# Side-chain swaps in a nanobody against a DUF1033 protein

The target was a DUF1033 family protein from Bacillaceae.

Target sequence: MTDKWRVHKIKSDCEPWLFLEGWEKDIIETIEFEKKEEALRYYAMMIYEFHQKYASVRSDELALFSFWNEGEKEFCEACDDDLQIFHGVLFAKNDEVYSLEEDEEGLKMLRTK

Starting nanobody, numbered sequentially along the chain: QVQLQESGGGLVQAGGSLRLSCTTSGFTFSDLAVSWFRQAPGEEREFVGEIFIIFGPTRYADSVKGRFTISRDNAKNTFYLQMNSLKTEDTAVYYCARLGKYGRRGIVENYDPWGQGTQVTVSS

Co-folded model of the target and the binder:
């Protein structure tokens, strides 16, 4: 059985790691790879591009990045308020978030040279 | 315990070059960035540039773009600020600081800890 490596792009009015259970509803794009190395290169490329688009960033376990600009908000009728929009990039193995914190080889792929 | 220590400051003539070092300890890969700030007498700390711990672009304040370059040596846990074409207005105490797990870049309150600073003086 071959593992599948996925990079998810997320748009949400919640941060992805605050909302890990049920986070799949906010996925707007998924790219799947058979090879971990290809998935990591794509993940790194998306993070690089998002750093250029957004002034604010948060990460968790290096598998979840959330990016935002304070001015990007959408009105929520139920809240009677504007909610901050977050753009997420998430690295997964099969159907589960894959933490890179203990993956030295993977971390070398993500570290700036 | 996370620590940063700057070194390499000094006196240099306008048009000259200087390289600062930021030696770090206690960082993990979950820390976001090392950033350089500077502070002239009587002024607030000003963002100079940053480099992410994981893959991401270097970024620079407009006043230093094209003249300053940030790099790193992972084997030495050291980040460098190469300053070229120095001007008298670059005179300041230079600090390196850590951006932990989140924050808006360039906002002083989002950085902790800070190094002790190193003086750079550019003479005309």
């Amino acid at each position: 059985m071959t593992d599948k490596w996925r990079v998810h792009k997320i748009k949400s009015d919640c941060e992805p790691w605050l909302f890990l259970e049920g986070w799949e509803k906010d996925i707007i794009e998924t790219i799947e790879f058979e090879k971990k190395e290809e998935a990591l290169r794509y993940y790194a490329m998306m993070i690089y591009e998002f750093h250029q688009k957004y002034a604010s960033v948060r990460s968790d376990e290096l598998a979840l990045f959330s990016f935002w600009n304070e001015g990007e908000k959408e009105f929520c009728e139920a809240c009677d308020d504007d909610l901050q929009i977050f753009h997420g990039v998430l690295f997964a193995k099969n159907d589960e978030v894959y933490s890179l914190e203990e993956d030295e080889e993977g971390l070398k792929m993500l570290r700036t040279k | 315990q996370v620590q940063l220590q700057e070194s390499g400051g000094g006196l240099v003539q306008a048009g000259g070059s200087l390289r600062l070092s930021c030696t770090t300890s206690g960082f993990t890969f979950s820390d976001l960035a090392v950033s350089w700030f500077r502070q002239a007498p009587g002024e607030e700390r000003e963002f100079v540039g940053e480099i992410f711990i994981i893959f991401g672009p270097t970024r620079y304040a407009d006043s230093v773009k094209g003249r300053f370059t940030i790099s790193r040596d992972n084997a030495k846990n050291t980040f460098y600020l190469q300053m070229n074409s120095l001007k008298t207005e670059d005179t300041a105490v230079y600090y390196c600081a850590r951006l932990g797990k989140y924050g808006r870049r360039g906002i002083v309150e989002n950085y902790d800890p800070w190094g002790q600073g190193t003086q750079v003086t550019v003479s005309s």

All structures and effects on binding described here were computed, not measured at the bench.

## CDR2 and CDR3 against the target's helices and strand

The first mutant was I54S/G103W. In CDR2, I54 had rested against target F65 and L110, while in CDR3, G103 had shared a backbone hydrogen bond with target V57. The pair was predicted to weaken binding greatly, and the starting sequence remained the working design. No reliable complex emerged. Serine may have offered too little nonpolar surface, or tryptophan may have crowded the strand.

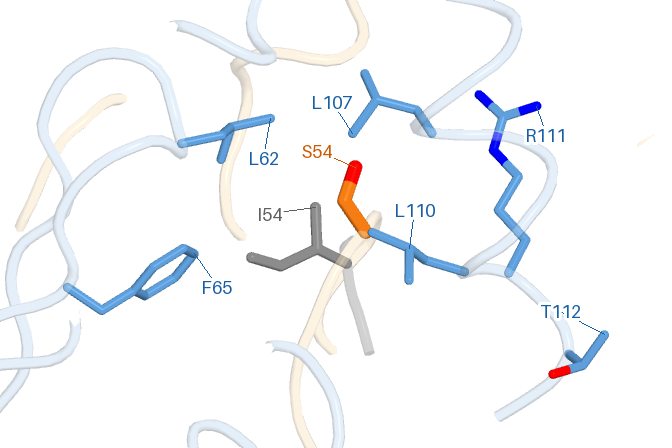
I54S with target F65, L110 and T112, showing the old side chain in gray, the new one in orange and target residues in blue. In every panel, a dashed line is a polar contact in that particular model; the text follows the consensus of the predictions, so the two can differ.

Next came I53L/F55L. Binder I53 had bonded to target T112 through its backbone, and F55 had touched target A44, Y48 and L110. This mutant was predicted to bind far better and became the working design. L53 kept and added to the bonding with T112, while L55 settled among target Y43, A44, I47, F65 and L110. Leucine plausibly fitted this hydrophobic patch better than a rigid ring, though neither swap was tested alone.

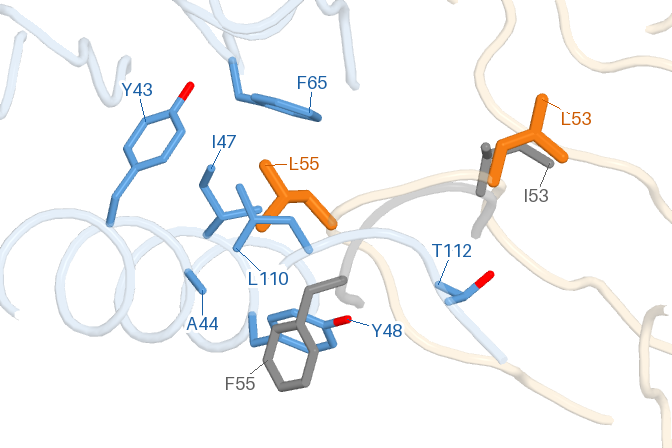
F55L and I53L with target Y43, A44, I47, Y48, F65, L110 and T112.

K101L/Y102W altered two CDR3 neighbors. K101 had formed a salt bridge with target D60 and a backbone bond with S59, despite the like charge of target R58 nearby, and Y102 had leaned on R58. The calculation strongly disfavored the mutant and could not place it confidently. Leucine cannot pair with aspartate, and tryptophan may have been too bulky.

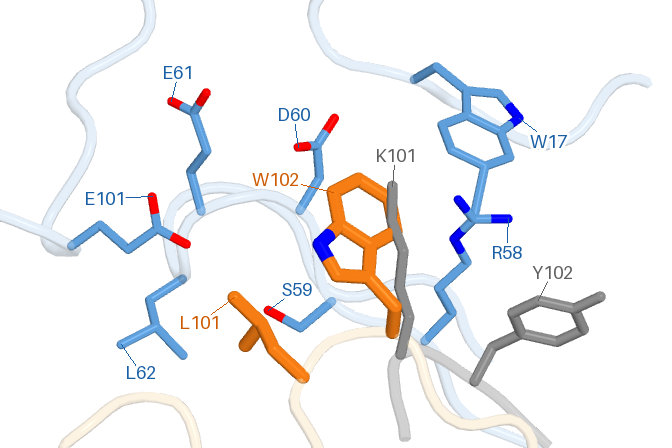
K101L and Y102W near target R58, S59 and D60.

Y102L/R105I replaced the ring beside target R58 and an arginine that had hydrogen-bonded to the backbone of target H51, Y54 and A55. These swaps were expected to hurt badly. The pose was uncertain, but isoleucine has no side-chain donor for backbone carbonyls, which offered one likely cause.

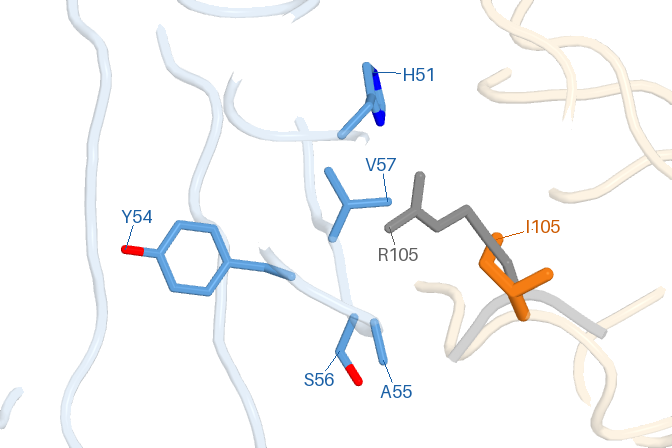
R105I beside target H51, Y54 and A55.

In Y102F/G103A, the binder ring on target R58 lost its hydroxyl, and the glycine bonded to target V57 gained a methyl group. By the model, binding became much less likely. F102 still met R58, but A103 lost the backbone bond and only grazed target S56 and V57. Binder R59 and R105 also lost their bonds to the backbone of target H51. Even a methyl group may have been too much for this close backbone pairing, although the missing hydroxyl could have contributed.

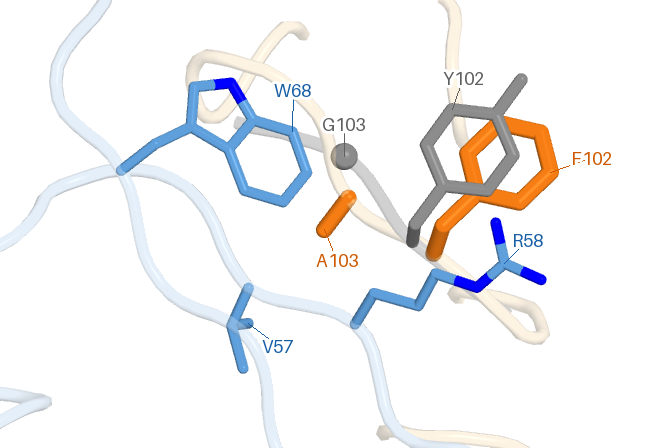
Y102F and G103A with target V57, R58 and W68.

G56M/Y102L changed a CDR2 glycine, whose backbone had bonded to target Y48, along with the tyrosine on target R58. Predicted binding was far worse, with no dependable arrangement of the chains. Methionine might have distorted the loop, or leucine might have been a poor substitute for an aromatic face against arginine.

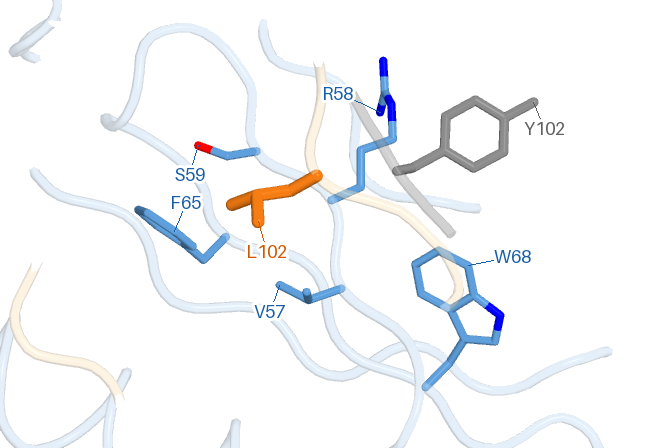
Y102L near target V57, R58 and S59.

## CDR1, CDR2 and the charged residues of CDR3

F29H/F52E exchanged two phenylalanines. F29 in CDR1 had contacted target L62, E101 and L107, and F52 had lain against target H51 and V57. The mutant was heavily disfavored by the calculation, which gave no trustworthy pose. Putting polar or charged groups against partly nonpolar surfaces was probably costly.

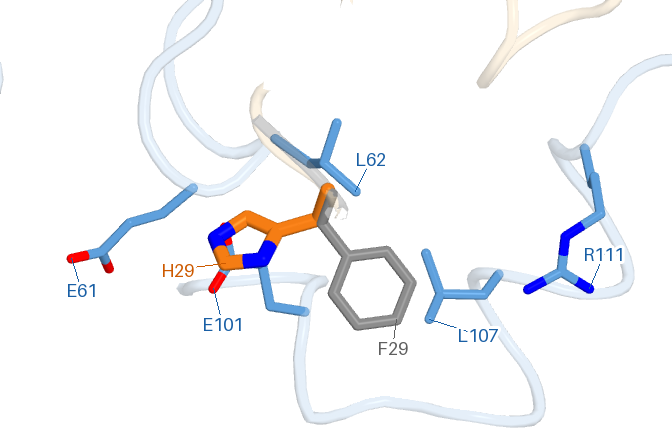
F29H, overlaid on the working design's pose, with target L62, E101 and L107.

The single swap R104K changed a residue that had touched target A55 and formed a salt bridge with target E70. It was predicted to weaken binding. K104 still met A55, but the bridge disappeared, as did the contact of binder R105 with target V57. Positive charge alone apparently could not replace arginine's reach and forked tip.

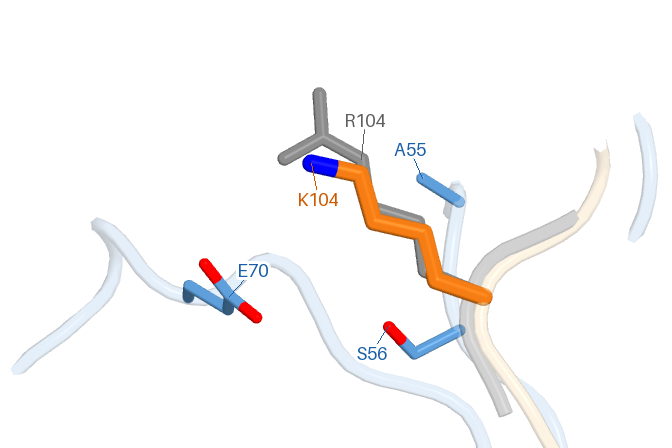
R104K with target A55, S56 and E70.

I54L moved the branch point of a side chain that had nestled among target L62, L107, L110 and R111. This swap was expected to hurt. L54 lost L107, while binder R72 lost a hydrogen bond to target T112 and binder R104 its bridge to E70. With hydrophobicity nearly unchanged, shape was the likely cause, perhaps through a shift of the whole nanobody.

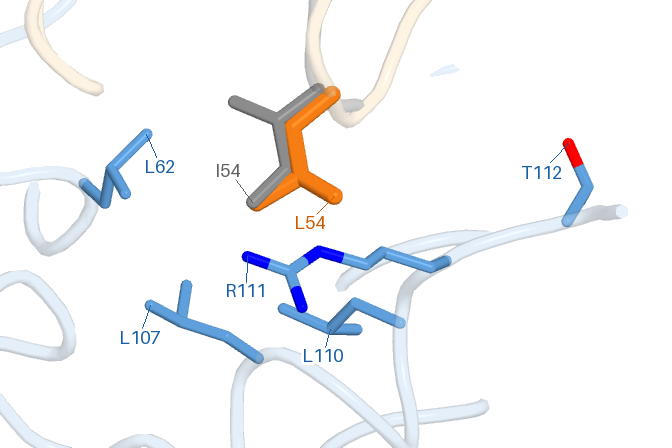
I54L among target L62, L107, L110 and R111.

F52S/G56A removed the ring on target H51 and V57 and enlarged the glycine bonded to target Y48. The model rated this mutant far less likely to bind and left its position unresolved. Lost aromatic packing or a strained loop could each have been responsible.

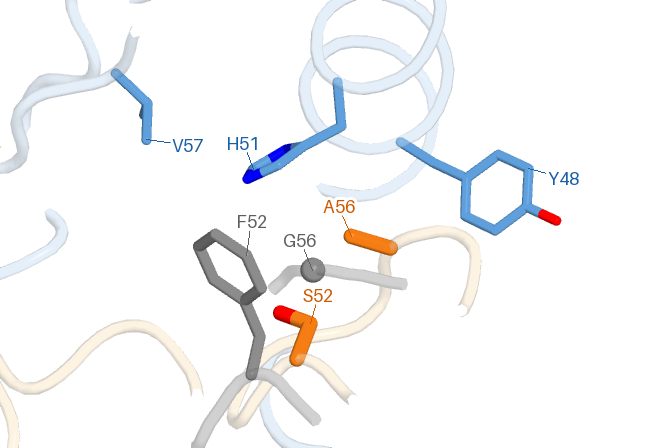
F52S and G56A with target Y48, H51 and V57.

R59S/R105L replaced two binder arginines that had both bonded to the backbone of target H51, with R105 also reaching target Y54 and A55. Binding was predicted to weaken sharply. There was no reliable structure to inspect, but the loss of hydrogen-bond donors was again a plausible explanation.

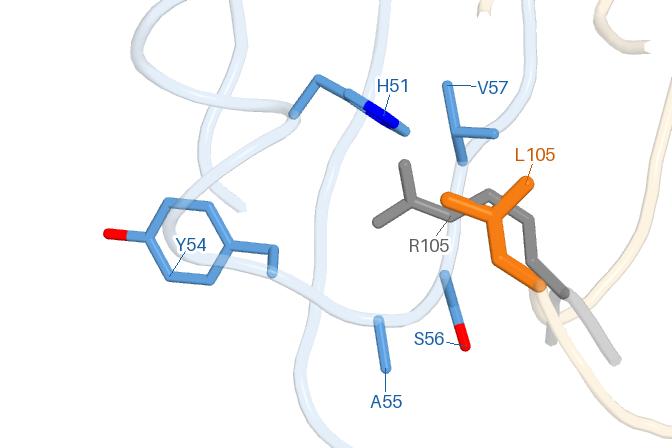
R105L beside target H51, Y54 and A55.

## CDR2 between the central helix and the target's C-terminus

L55I reshaped the leucine lying among target Y43, A44, I47, F65 and L110. The mutant was predicted to bind worse. I55 kept those neighbors and added target Y48, but its backbone no longer bonded to target H51, and binder R104 lost its bridge to E70. Branching closer to the backbone may have changed how the loop sat.

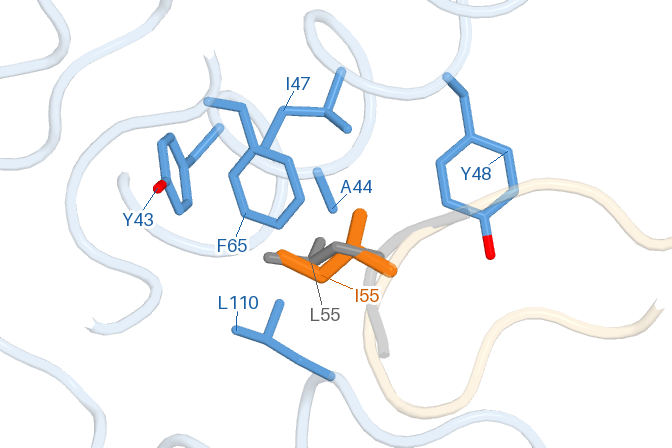
L55I among target Y43, A44, I47, Y48, F65 and L110.

S30R/P57A involved a serine that had just brushed target E101 and a proline resting on target H51. The calculation disfavored the pair. R30 now lay against E101, and A57 touched target Y48 and H51, but binder F52 and L53 each lost a backbone bond to target T112. The new contacts apparently did not offset this rearrangement, which a more flexible loop may have allowed.

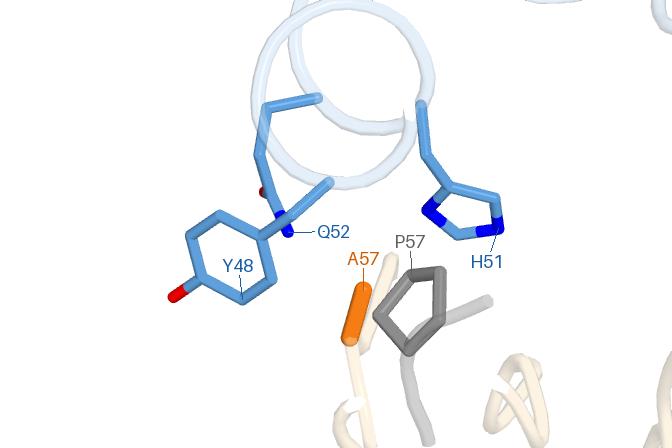
P57A with target Y48, H51 and Q52.

L53H changed a residue that had engaged target T112 only through its backbone. It was expected to hurt severely, and no convincing complex formed in the model. The contacts did not explain so large an effect, though leucine may have helped hold the loop's shape.

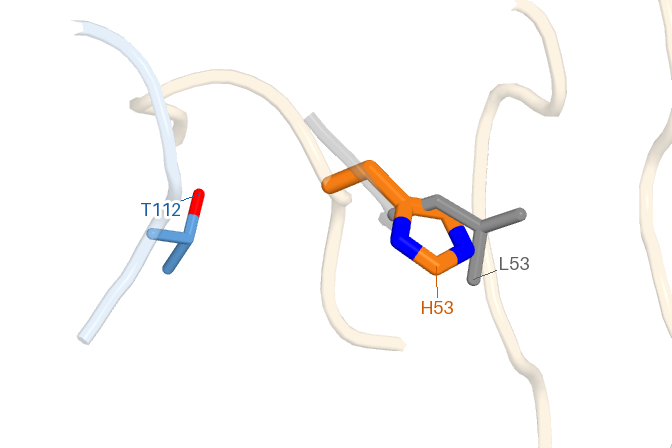
L53H next to target T112.

## Around target H51

R105K shortened the side chain that had bonded to target H51, Y54 and A55. It was predicted to strengthen binding and joined I53L/F55L in the working design. K105 kept the bonds to H51 and Y54 and the backbone pairing with A55, while giving up the side-chain bond to A55. Lysine could still donate to this polar site, but no new contact accounted for the gain.

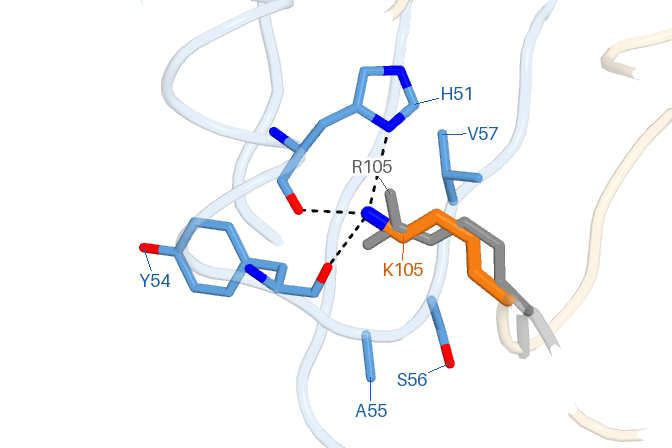
R105K with target H51, Y54, A55 and V57.

L55G/P57Y removed the leucine from the patch around target I47 and F65 and replaced the proline on target Y48 and H51. The calculation favored this mutant, which became the working design. G55 made a backbone bond with target L110, Y57 spread across target Y48, H51 and Q52, and binder I54 gained contact with F65. Binder F52 and L53 lost their bonds to target T112. The broad ring and a reseated loop may together have outweighed the losses, but the two swaps were not separated.

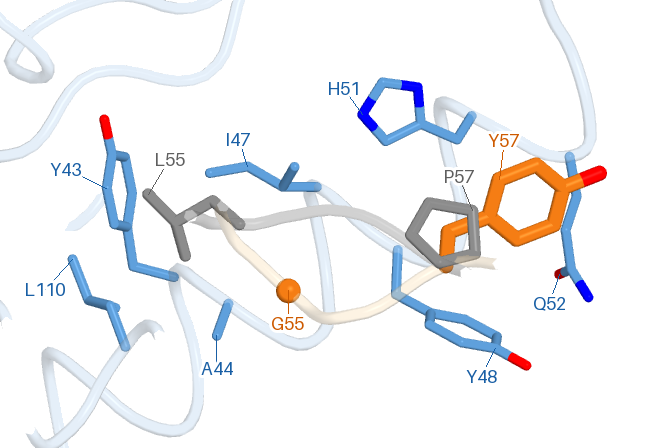
L55G and P57Y with target I47, Y48, H51, Q52 and L110.

G55I/K105N changed the glycine bonded to target L110 and the lysine engaging target H51, Y54 and A55. The mutant was predicted to bind far worse and was not kept. Its pose was unreliable. Asparagine may have been too short to replace lysine, or isoleucine may not have fitted alongside binder Y57.

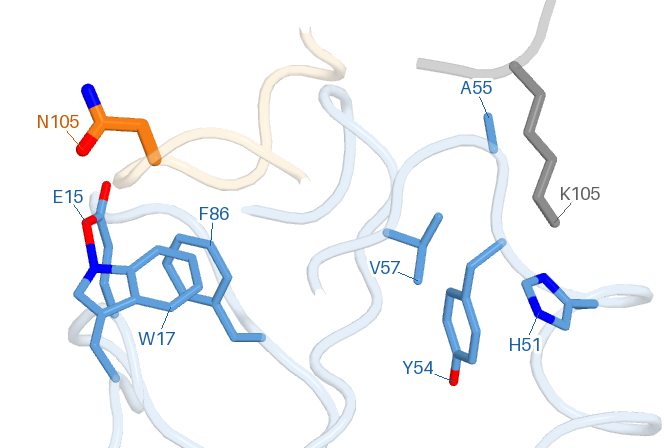
K105N, overlaid on the working design's pose, with target H51, Y54 and A55.

## The interface as a whole

The best design of the series carried I53L/F55G/P57Y/R105K. It was predicted to bind far better than the start, with a confidently modelled interface.

Final sequence: QVQLQESGGGLVQAGGSLRLSCTTSGFTFSDLAVSWFRQAPGEEREFVGEIFLIGGYTRYADSVKGRFTISRDNAKNTFYLQMNSLKTEDTAVYYCARLGKYGRKGIVENYDPWGQGTQVTVSS

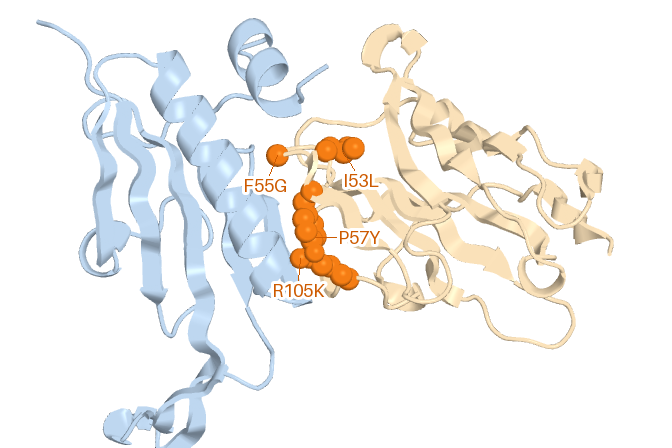
The final complex, with the target in pale blue, the nanobody in pale orange and the side chains that differ from the start as orange spheres.

The predictions favored nonpolar binder side chains at F29, L32 and I54 against target V57, L62, F65, L107 and L110, with isoleucine preferred to leucine at 54. The best design set aromatic F52 and Y57 against the helix bearing target H51. Binder position 53 did better with leucine than histidine. At 55, leucine beat isoleucine, while glycine was favored in combination with Y57.

Along target A55 to S59, the predictions favored backbone pairing by binder K101, G103 and K105. Binder K101 and R104 supplied salt bridges to target D60 and E70, and Y102 covered target R58. The preferred positive residue depended on the site: arginine at 104, lysine at 105.

The calculation disfavored mutants that enlarged binder G56 or G103, made F29, F52 or I54 polar, replaced Y102, or removed the charge at 101 or 105. Those swaps all came in pairs, so they suggested what to avoid without proving each position's share.